Designing a minibinder against bacterial cysteine synthase

A protein surface that mixes greasy side chains with exposed backbone poses a double problem. A binder has to cover the nonpolar parts closely, while replacing the hydrogen bonds to water that any buried polar groups lose. Here such a surface on bacterial cysteine synthase was met by the strands of a 63-residue minibinder.

The target sequence: MSKIYQDNSLTIGNTPLVRLNRIGNGNILVKIESRNPSFSVKCRIGANMIWHAEKNNNINKNVKLIEATSGNTGIALAYVAASRNYRLTLTMPETMSIERKKILKSLGAELILTDGRYGMKGAISKANDIISRNPSKYFLLKQFENPANPEIHQITTGPEIWNDTNGNLDILISAVGTGGTITGITRYIKKIKRKKNLISIAVEPSESPVITQFLAGKAIEPGPHKIQGIGPGFIPKNLDLTIIDQVITVSSEEAILTAKELMKKEGILAGISSGAALYAAIKIQQQKKFSDKKIVVILPSSGERYLSTELFSEL

The starting binder: MEYIALFVLLVKNGKKHEQAFPFTEEILEENVRIRESGEYDEVFMKLWYFDEDGIFTGVEYED

This is the structural model for those sequences.
């Protein structure tokens, strides 16, 4: 097989699965998605959403790609667009970090900042407004509902986990941003490999527990939190609730402390959402019925993305 | 004190409707009748259990 890729979008995935030796009881394996080309799990969907648009003849060099995102999806789309010679416009709240702006501009993205009071819904509305004025000039990727999102996890992330564990896992834990990661992996393992006894656990911020509220038949009441990349404040269409077995809430404080422990005790440079996912694994492992179960946890991103956050602020 | 909710997914012609209800026998029976009617391509149901603080404690699939 050739070792020379045609462009950097093709280098997504094949991320390592690593045992934790000091956190937990030896039954926790973590999948390090920061080993993707732009250092997050979102590299997979950035590639596949653009590849899918190419295969369906939805885009060409005269069409500008557009997406509402303030985080790792934006960086992923930017590097894929640059590697494949597309123009990209990103809408995002004005409150995002200066580091994020610099990375996106360096990758050639055009940034349109929106009022921070309206959060991601405001950024989404702005993207839709831009398209409505010139619908033939733009292609919206729609990360929260685009089936290419969970698809790339079903065909890459899921098989990687299955092959690396030889099918020997009991519990999958994934924090929910778009829902594509947990959805795609769980579809592969439960439906394609027919391991129906897999327990799939979604993680969300306790400060904004919209999945829990929705499933309880209650009004959705989102709130602010510090766990960047998850908890968007609504139920994503890419989250398949029929295959999820449990939802665990994790506070911003719990997530930050656990991310610090990952770095200090395991040498894994982890982002805040990685801490949230791992904290949920620690909680599950403390239950007697799960103490001997093999747990795979998705670590979505690198700690280097969060140098200016509370994750690195204490001395 | 245990709180129970019924999650329902209805699918017709590729269109999905998802909703959860506070559990009652009446809500369950109504959705079983809908499933048996053949009006929808798929009717999926699942019970979700919560403690008094609203924390998830369990799930039960309704076949």
């Amino acid at each position: 097989m050739s070792k020379i890729y045609q462009d950097n979008s093709l280098t997504i995935g094949n991320t390592p699965l690593v045992r934790l030796n000091r956190i937990g009881n030896g039954n926790i394996l973590v999948k390090i998605e920061s080993r993707n080309p732009s250092f997050s799990v979102k590299c997979r969907i950035g590639a596949n959403m653009i590849w899918h648009a190419e295969k369906n003849n939805n885009i060409n060099k005269n069409v500008k790609l557009i997406e509402a995102t303030s985080g790792n999806t934006g960086i992923a789309l930017a590097y894929v667009a640059a590697s494949r010679n597309y123009r990209l416009t990103l809408t995002m709240p004005e409150t995002m970090s200066i580091e994020r702006k610099k990375i996106l501009k360096s990758l050639g993205a055009e940034l349109i900042l929106t009022d921070g009071r309206y959060g991601m819904k405001g950024a989404i509305s702005k993207a839709n407004d831009i398209i409505s004025r010139n619908p033939s000039k733009y292609f919206l990727l729609k990360q929260f509902e685009n089936p290419a999102n969970p698809e790339i996890h079903q065909i890459t992330t899921g098989p990687e986990i299955w092959n690396d564990t030889n099918g020997n896992l009991d519990i999958l834990i994934s924090a929910v941003g778009t829902g594509g990661t947990i959805t795609g992996i769980t579809r592969y393992i439960k439906k394609i490999k027919r391991k129906k006894n897999l327990i799939s656990i979604a993680v969300e911020p306790s400060e904004s527990p919209v999945i829990t509220q929705f499933l309880a038949g209650k009004a959705i009441e989102p709130g602010p939190h510090k766990i960047q990349g998850i908890g968007p404040g609504f139920i994503p269409k890419n989250l398949d609730l029929t295959i999820i077995d449990q939802v665990i809430t994790v506070s911003s404080e719990e997530a930050i402390l656990t991310a610090k422990e990952l770095m200090k005790k395991e040498g894994i440079l982890a982002g805040i959402s990685s801490g949230a996912a791992l904290y949920a694994a620690i909680k599950i492992q403390q239950q007697k019925k799960f103490s001997d179960k093999k747990i795979v946890v998705i670590l979505p991103s690198s700690g280097e993305r969060y140098l200016s956050t509370e994750l690195f602020s204490e001395l | 004190m245990e709180y129970i909710a019924l999650f329902v997914l209805l699918v017709k012609n590729g269109k999905k409707h998802e909703q959860a209800f506070p559990f009652t026998e009446e809500i369950l029976e109504e959705n079983v009748r809908i499933r048996e009617s053949g009006e929808y391509d798929e009717v999926f149901m699942k019970l979700w259990y919560f403690d008094e603080d609203g924390i998830f404690t369990g799930v039960e699939y309704e076949d």

All structures and binding effects here were model predictions, and experiments might disagree. Each design was made from, and compared with, the best one so far, called the baseline.

The swap Y3F was predicted to be very harmful. On the binder's first strand, Tyr3 had hydrogen-bonded to the backbone of target Ala216 and rested against Ala216 and Lys218. Phenylalanine kept only the packing with Ala216, and the binder shifted, suggesting that the hydroxyl helped hold it in place.

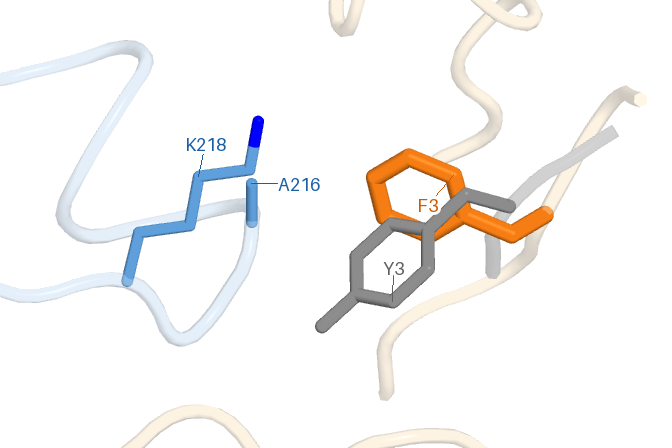
Y3F beside target Ala216 and Lys218, with the old side chain gray, the new one orange and target residues blue. Dashes in these pictures mark polar contacts in a single prediction; only those that persist from model to model count as bonds in the text.

F7L, on the same strand, ranked far lower than the baseline. The binder's Phe7 had covered a hydrophobic patch formed by target Phe214, Leu215 and Leu241. With leucine, the binder could not be placed reliably. A smaller, branched side chain may have been a poor substitute for the flat ring.

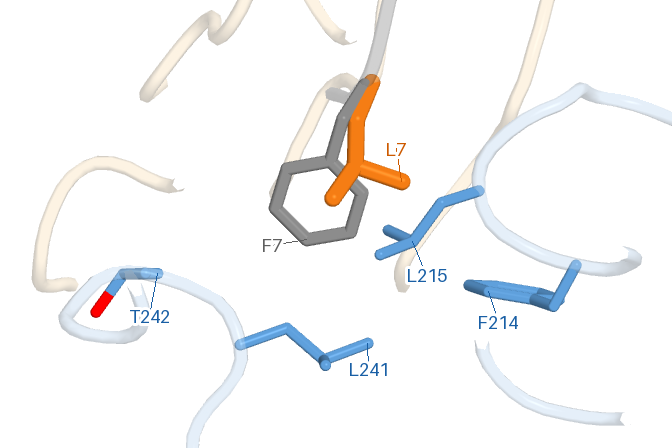
F7L laid onto the baseline pose, near target Phe214, Leu215 and Leu241.

The F50Y design was predicted to bind much more weakly. Phe50, on the binder's third strand, had lain against target Leu215 and Ala216, and the variant had no dependable binding mode. The added hydroxyl may have been hard to accommodate at that nonpolar contact, at least in this design.

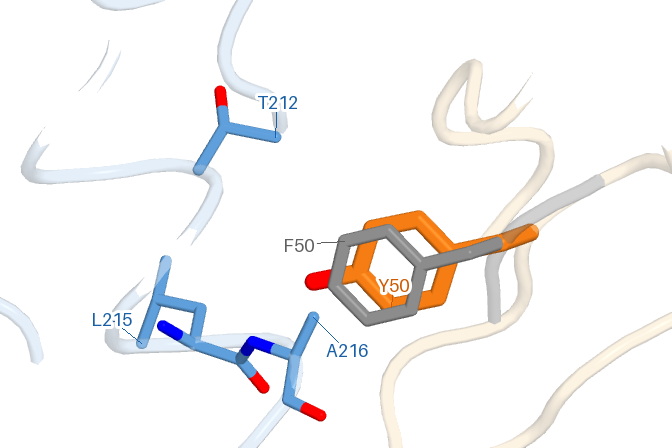
F50Y with target Thr212, Leu215 and Ala216.

A20T/F44L ranked far lower. On the binder's second strand, Thr20 kept alanine's contact with target Leu215, reached Gly217 and hydrogen-bonded to the backbone of Phe214. On the third strand, Leu44 touched target Thr242 as phenylalanine had. Elsewhere, binder Phe7 traded target Leu215 for Thr242, and binder Trp48 lost target Gln246. Disturbed packing may have outweighed the new bond, although neither swap was tested alone.

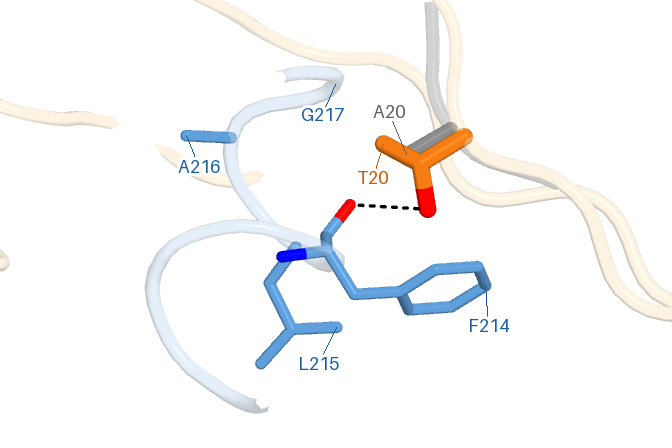
A20T with target Phe214, Leu215 and Gly217.

L9I was predicted to do substantial harm. Leu9, on the binder's first strand, had touched target Thr242, whereas isoleucine left the complex uncertain. The two are isomers, so the cause was probably shape: isoleucine branches closer to the backbone.

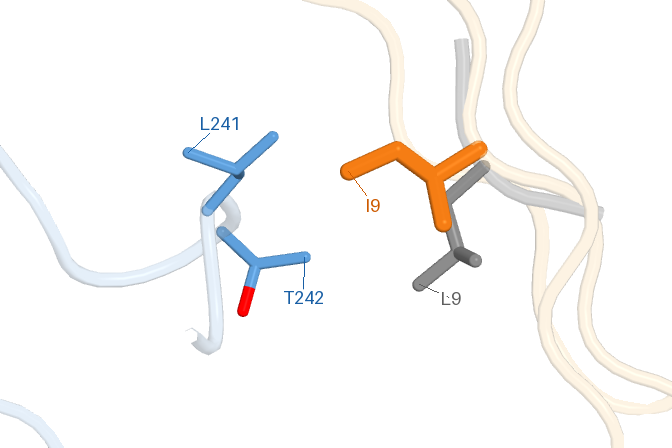
L9I overlaid on the baseline pose, beside target Leu241 and Thr242.

Y3F/F44L also ranked far below the baseline. Binder Phe3 still lay against target Ala216 and Lys218, and binder Leu44 against target Thr242, but the hydrogen bond to Ala216 was gone. This fitted a role for the tyrosine hydroxyl without excluding a cost from F44L.

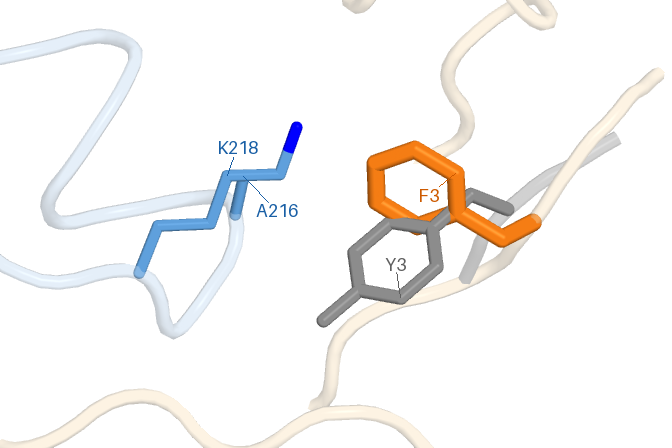
Y3F near target Ala216 and Lys218.

With L9T/E18A, predicted binding was much weaker. Binder Leu9 had packed against target Thr242, while Glu18, on the binder's second strand, had only grazed target Phe214 and Leu241. No convincing complex emerged. Threonine branches early, as isoleucine does, which may have mattered, but the effects of the swaps could not be separated.

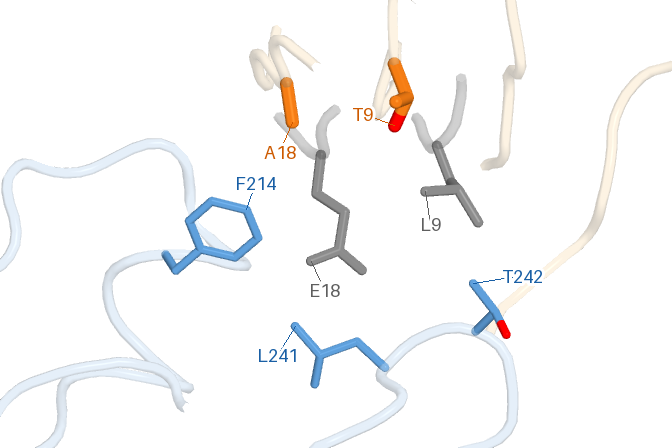
L9T/E18A with target Phe214, Leu241 and Thr242.

K46E/F50L was predicted to be strongly harmful. From the binder's third strand, Lys46 had hydrogen-bonded to the backbone of target Leu241, Thr242 and Ile244, while binder Phe50 covered target Leu215 and Ala216. The variant had no trustworthy placement. Negatively charged glutamate cannot donate hydrogen bonds to carbonyl oxygens as lysine does, a plausible cause, though losing the ring could also have contributed.

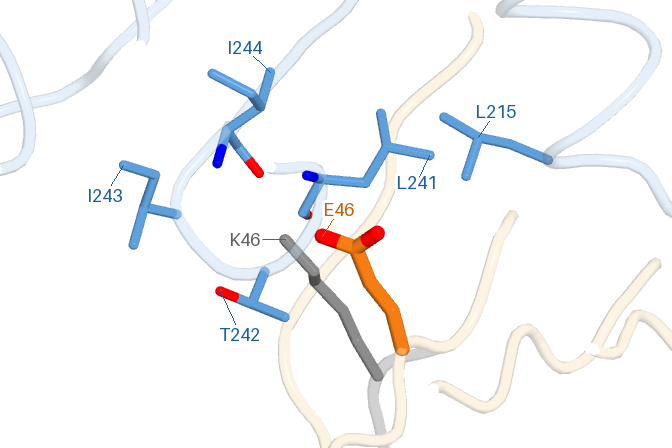
K46E laid onto the baseline pose, near target Leu241, Thr242 and Ile244.

F7W ranked far lower. Tryptophan retained the contacts with target Phe214, Leu215 and Leu241 and extended to Thr242. However, binder Leu9 lost its own contact with that threonine, and binder Trp48 lost target Asp245. The larger ring seemed to gain surface at its neighbours' expense.

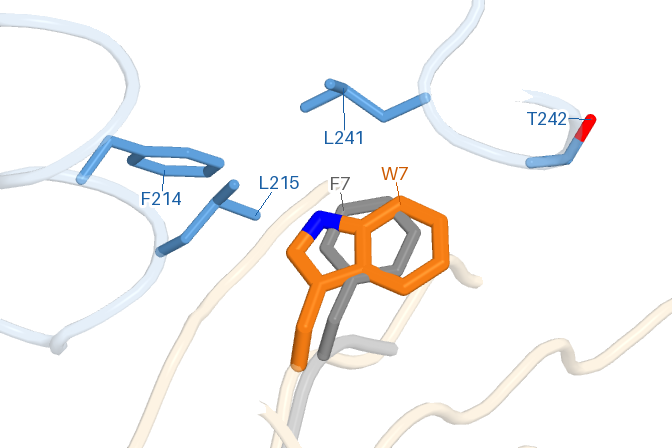
F7W among target Phe214, Leu215, Leu241 and Thr242.

The F7M/E18N design was expected to bind far more weakly. The binder's ring contact at position 7 and glancing contact at 18 gave way to an uncertain arrangement. Flexible methionine may, like leucine, have covered the hydrophobic patch poorly, although Asn18 could have shared the blame.

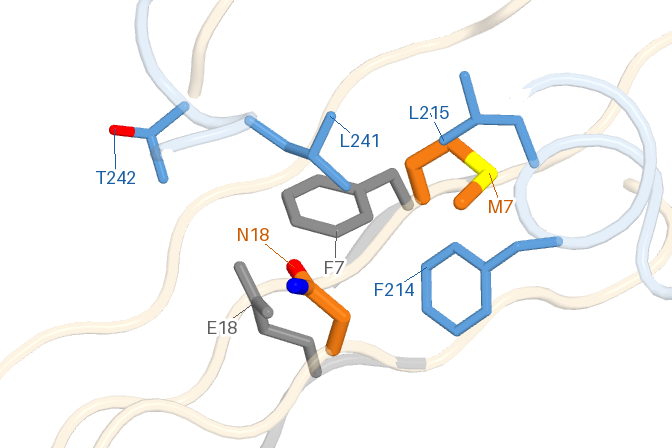
F7M/E18N with target Phe214, Leu215 and Leu241.

K46I was predicted to be very harmful, and the binder found no well-defined position. Isoleucine could offer none of lysine's hydrogen bonds to target Leu241, Thr242 and Ile244. Together with the glutamate variant, this suggested that the stretch of backbone needed a donor, probably a positively charged one.

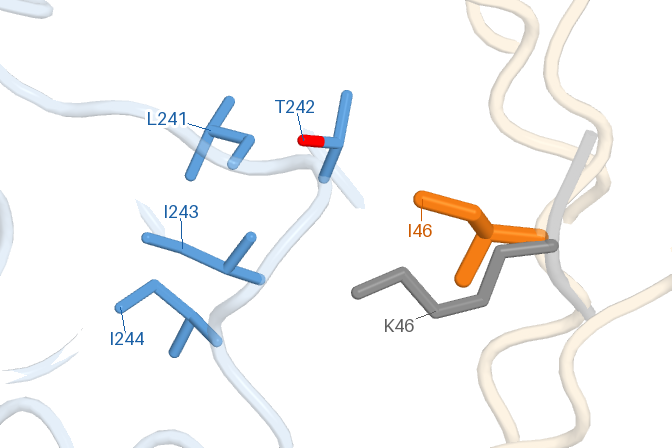
K46I overlaid on the baseline pose, beside target Leu241 through Ile244.

F7Y/E18Q ranked higher and became the baseline. Binder Tyr7 preserved the packing against target Phe214, Leu215 and Leu241, and binder Gln18 settled against Phe214, which glutamate had only brushed. A neutral amide may have been easier to hold beside a nonpolar ring than a charge was, but either swap could have supplied the gain.

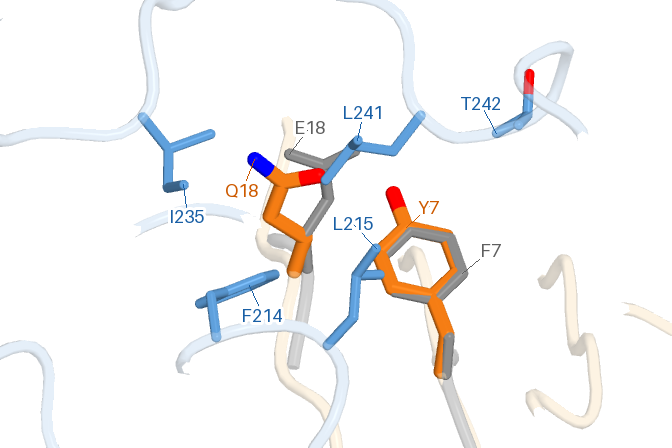
F7Y/E18Q with target Phe214, Leu215, Ile235 and Leu241.

Against this new baseline, Y7R/F56L ranked far lower. Binder Tyr7 had covered the hydrophobic patch, and Phe56, in a binder loop, had by now been touching target Thr212, Leu215, Gln246 and Val247. The variant could not be positioned with confidence. Arginine's charge on a greasy surface was a likely cause, though this design alone could not establish it.

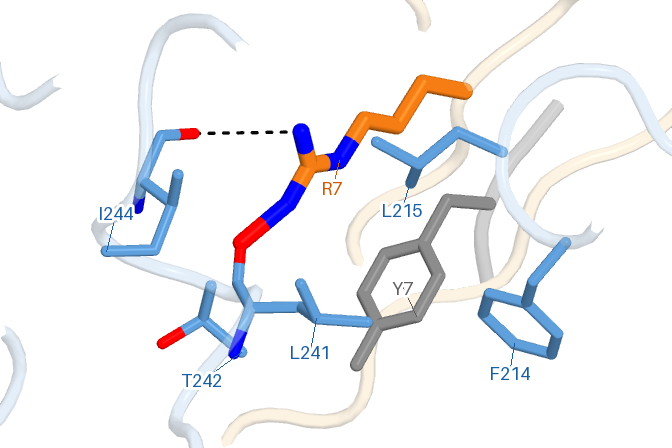
Y7R near target Phe214, Leu215 and Leu241.

F56L alone was predicted to be helpful and was carried forward, implicating arginine in the preceding loss. Leucine kept the contacts with target Thr212, Leu215 and Val247 and gave up Gln246, while its backbone formed a hydrogen bond with that of Val247. The smaller side chain may have let the loop approach the target strand.

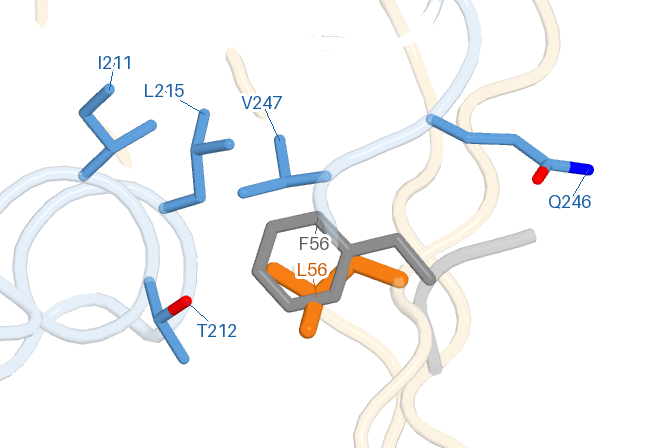
F56L with target Thr212, Leu215, Gln246 and Val247.

F50Y/I55P was predicted to be harmless but no real gain, so the baseline stood. Binder Tyr50 left target Leu215 and Ala216 and merely skimmed Thr212. In the binder loop, Pro55 kept isoleucine's contact with target Ile248 and added Gln246. Binder Pro22 also reached target Gly217, and binder Asp51 formed a salt bridge with target Lys289. These gains, or the swaps already adopted, may have offset the cost that F50Y showed earlier.

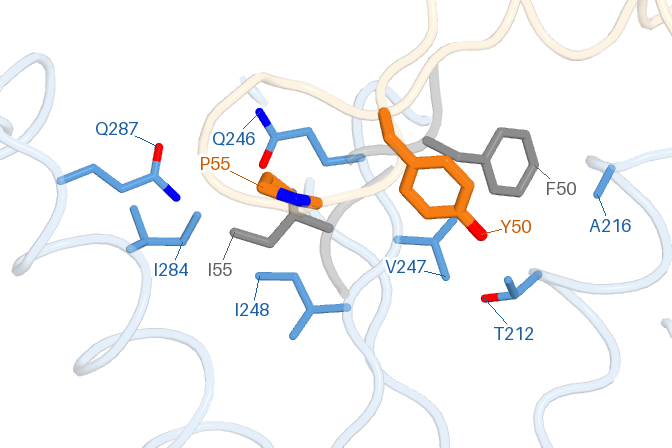
F50Y/I55P with target Thr212, Ala216, Gln246 and Ile248.

The V32I/L56N design was predicted to bind more tightly and became the baseline. Position 32, in the binder's helix, made no lasting target contact before or after. Binder Asn56 gave up leucine's packing but lay against target Gln246, hydrogen-bonded to it through its own backbone, and bonded to the backbone of target Val247. Binder Trp48 gained target Ile244, and binder Tyr61 gained a hydrogen bond to target Lys190. Polar pairing along the strand was a plausible explanation, although a contribution from Ile32 could not be excluded.

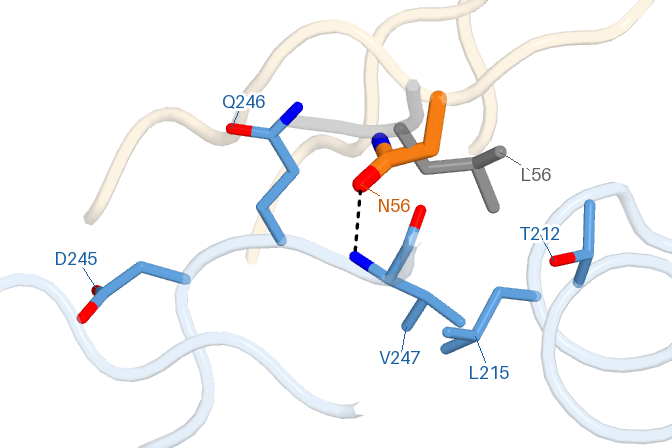
L56N with target Asp245, Gln246 and Val247.

That design, carrying F7Y/E18Q/V32I/F56N, was the best overall. It ranked far higher than the start and had a confidently predicted interface.

Its sequence: MEYIALYVLLVKNGKKHQQAFPFTEEILEENIRIRESGEYDEVFMKLWYFDEDGINTGVEYED

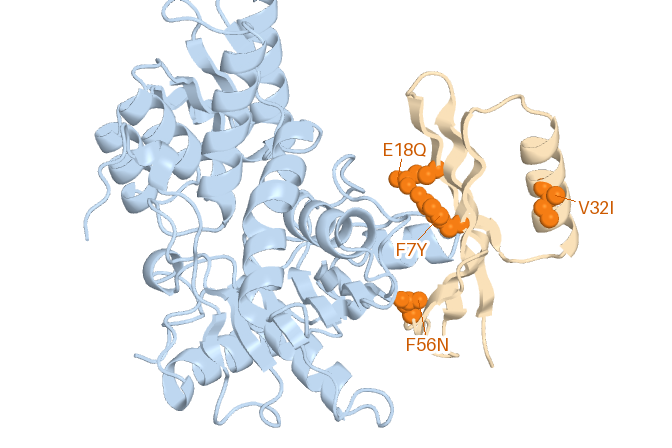
The final complex, with the target pale blue, the binder pale orange and side chains that differ from the start as orange spheres.

Taken together, the predictions favored well-fitted rings combined with hydrogen bonds to the target's backbone. Binder position 7 suited phenylalanine or tyrosine over target Phe214, Leu215 and Leu241, with the pairing of binder Tyr7 and Gln18 preferred. Binder Tyr3 supplied a hydroxyl for the backbone of target Ala216, and binder Lys46 a donor for that of target Leu241, Thr242 and Ile244. At binder position 56, the favored residues were smaller than phenylalanine and bonded to target Val247. The binder's Leu9, Ala20, Phe44 and Phe50 provided surrounding packing, and its Trp48 and Tyr61 also sat in the interface but were never varied.

The predictions argued against removing the donors at binder positions 3 and 46, putting an oversized or nonaromatic side chain at 7, or branching close to the backbone at 9. Replacing binder Phe50 was tolerated only alongside other changes, and added contacts were no advantage in designs that lost packing around them.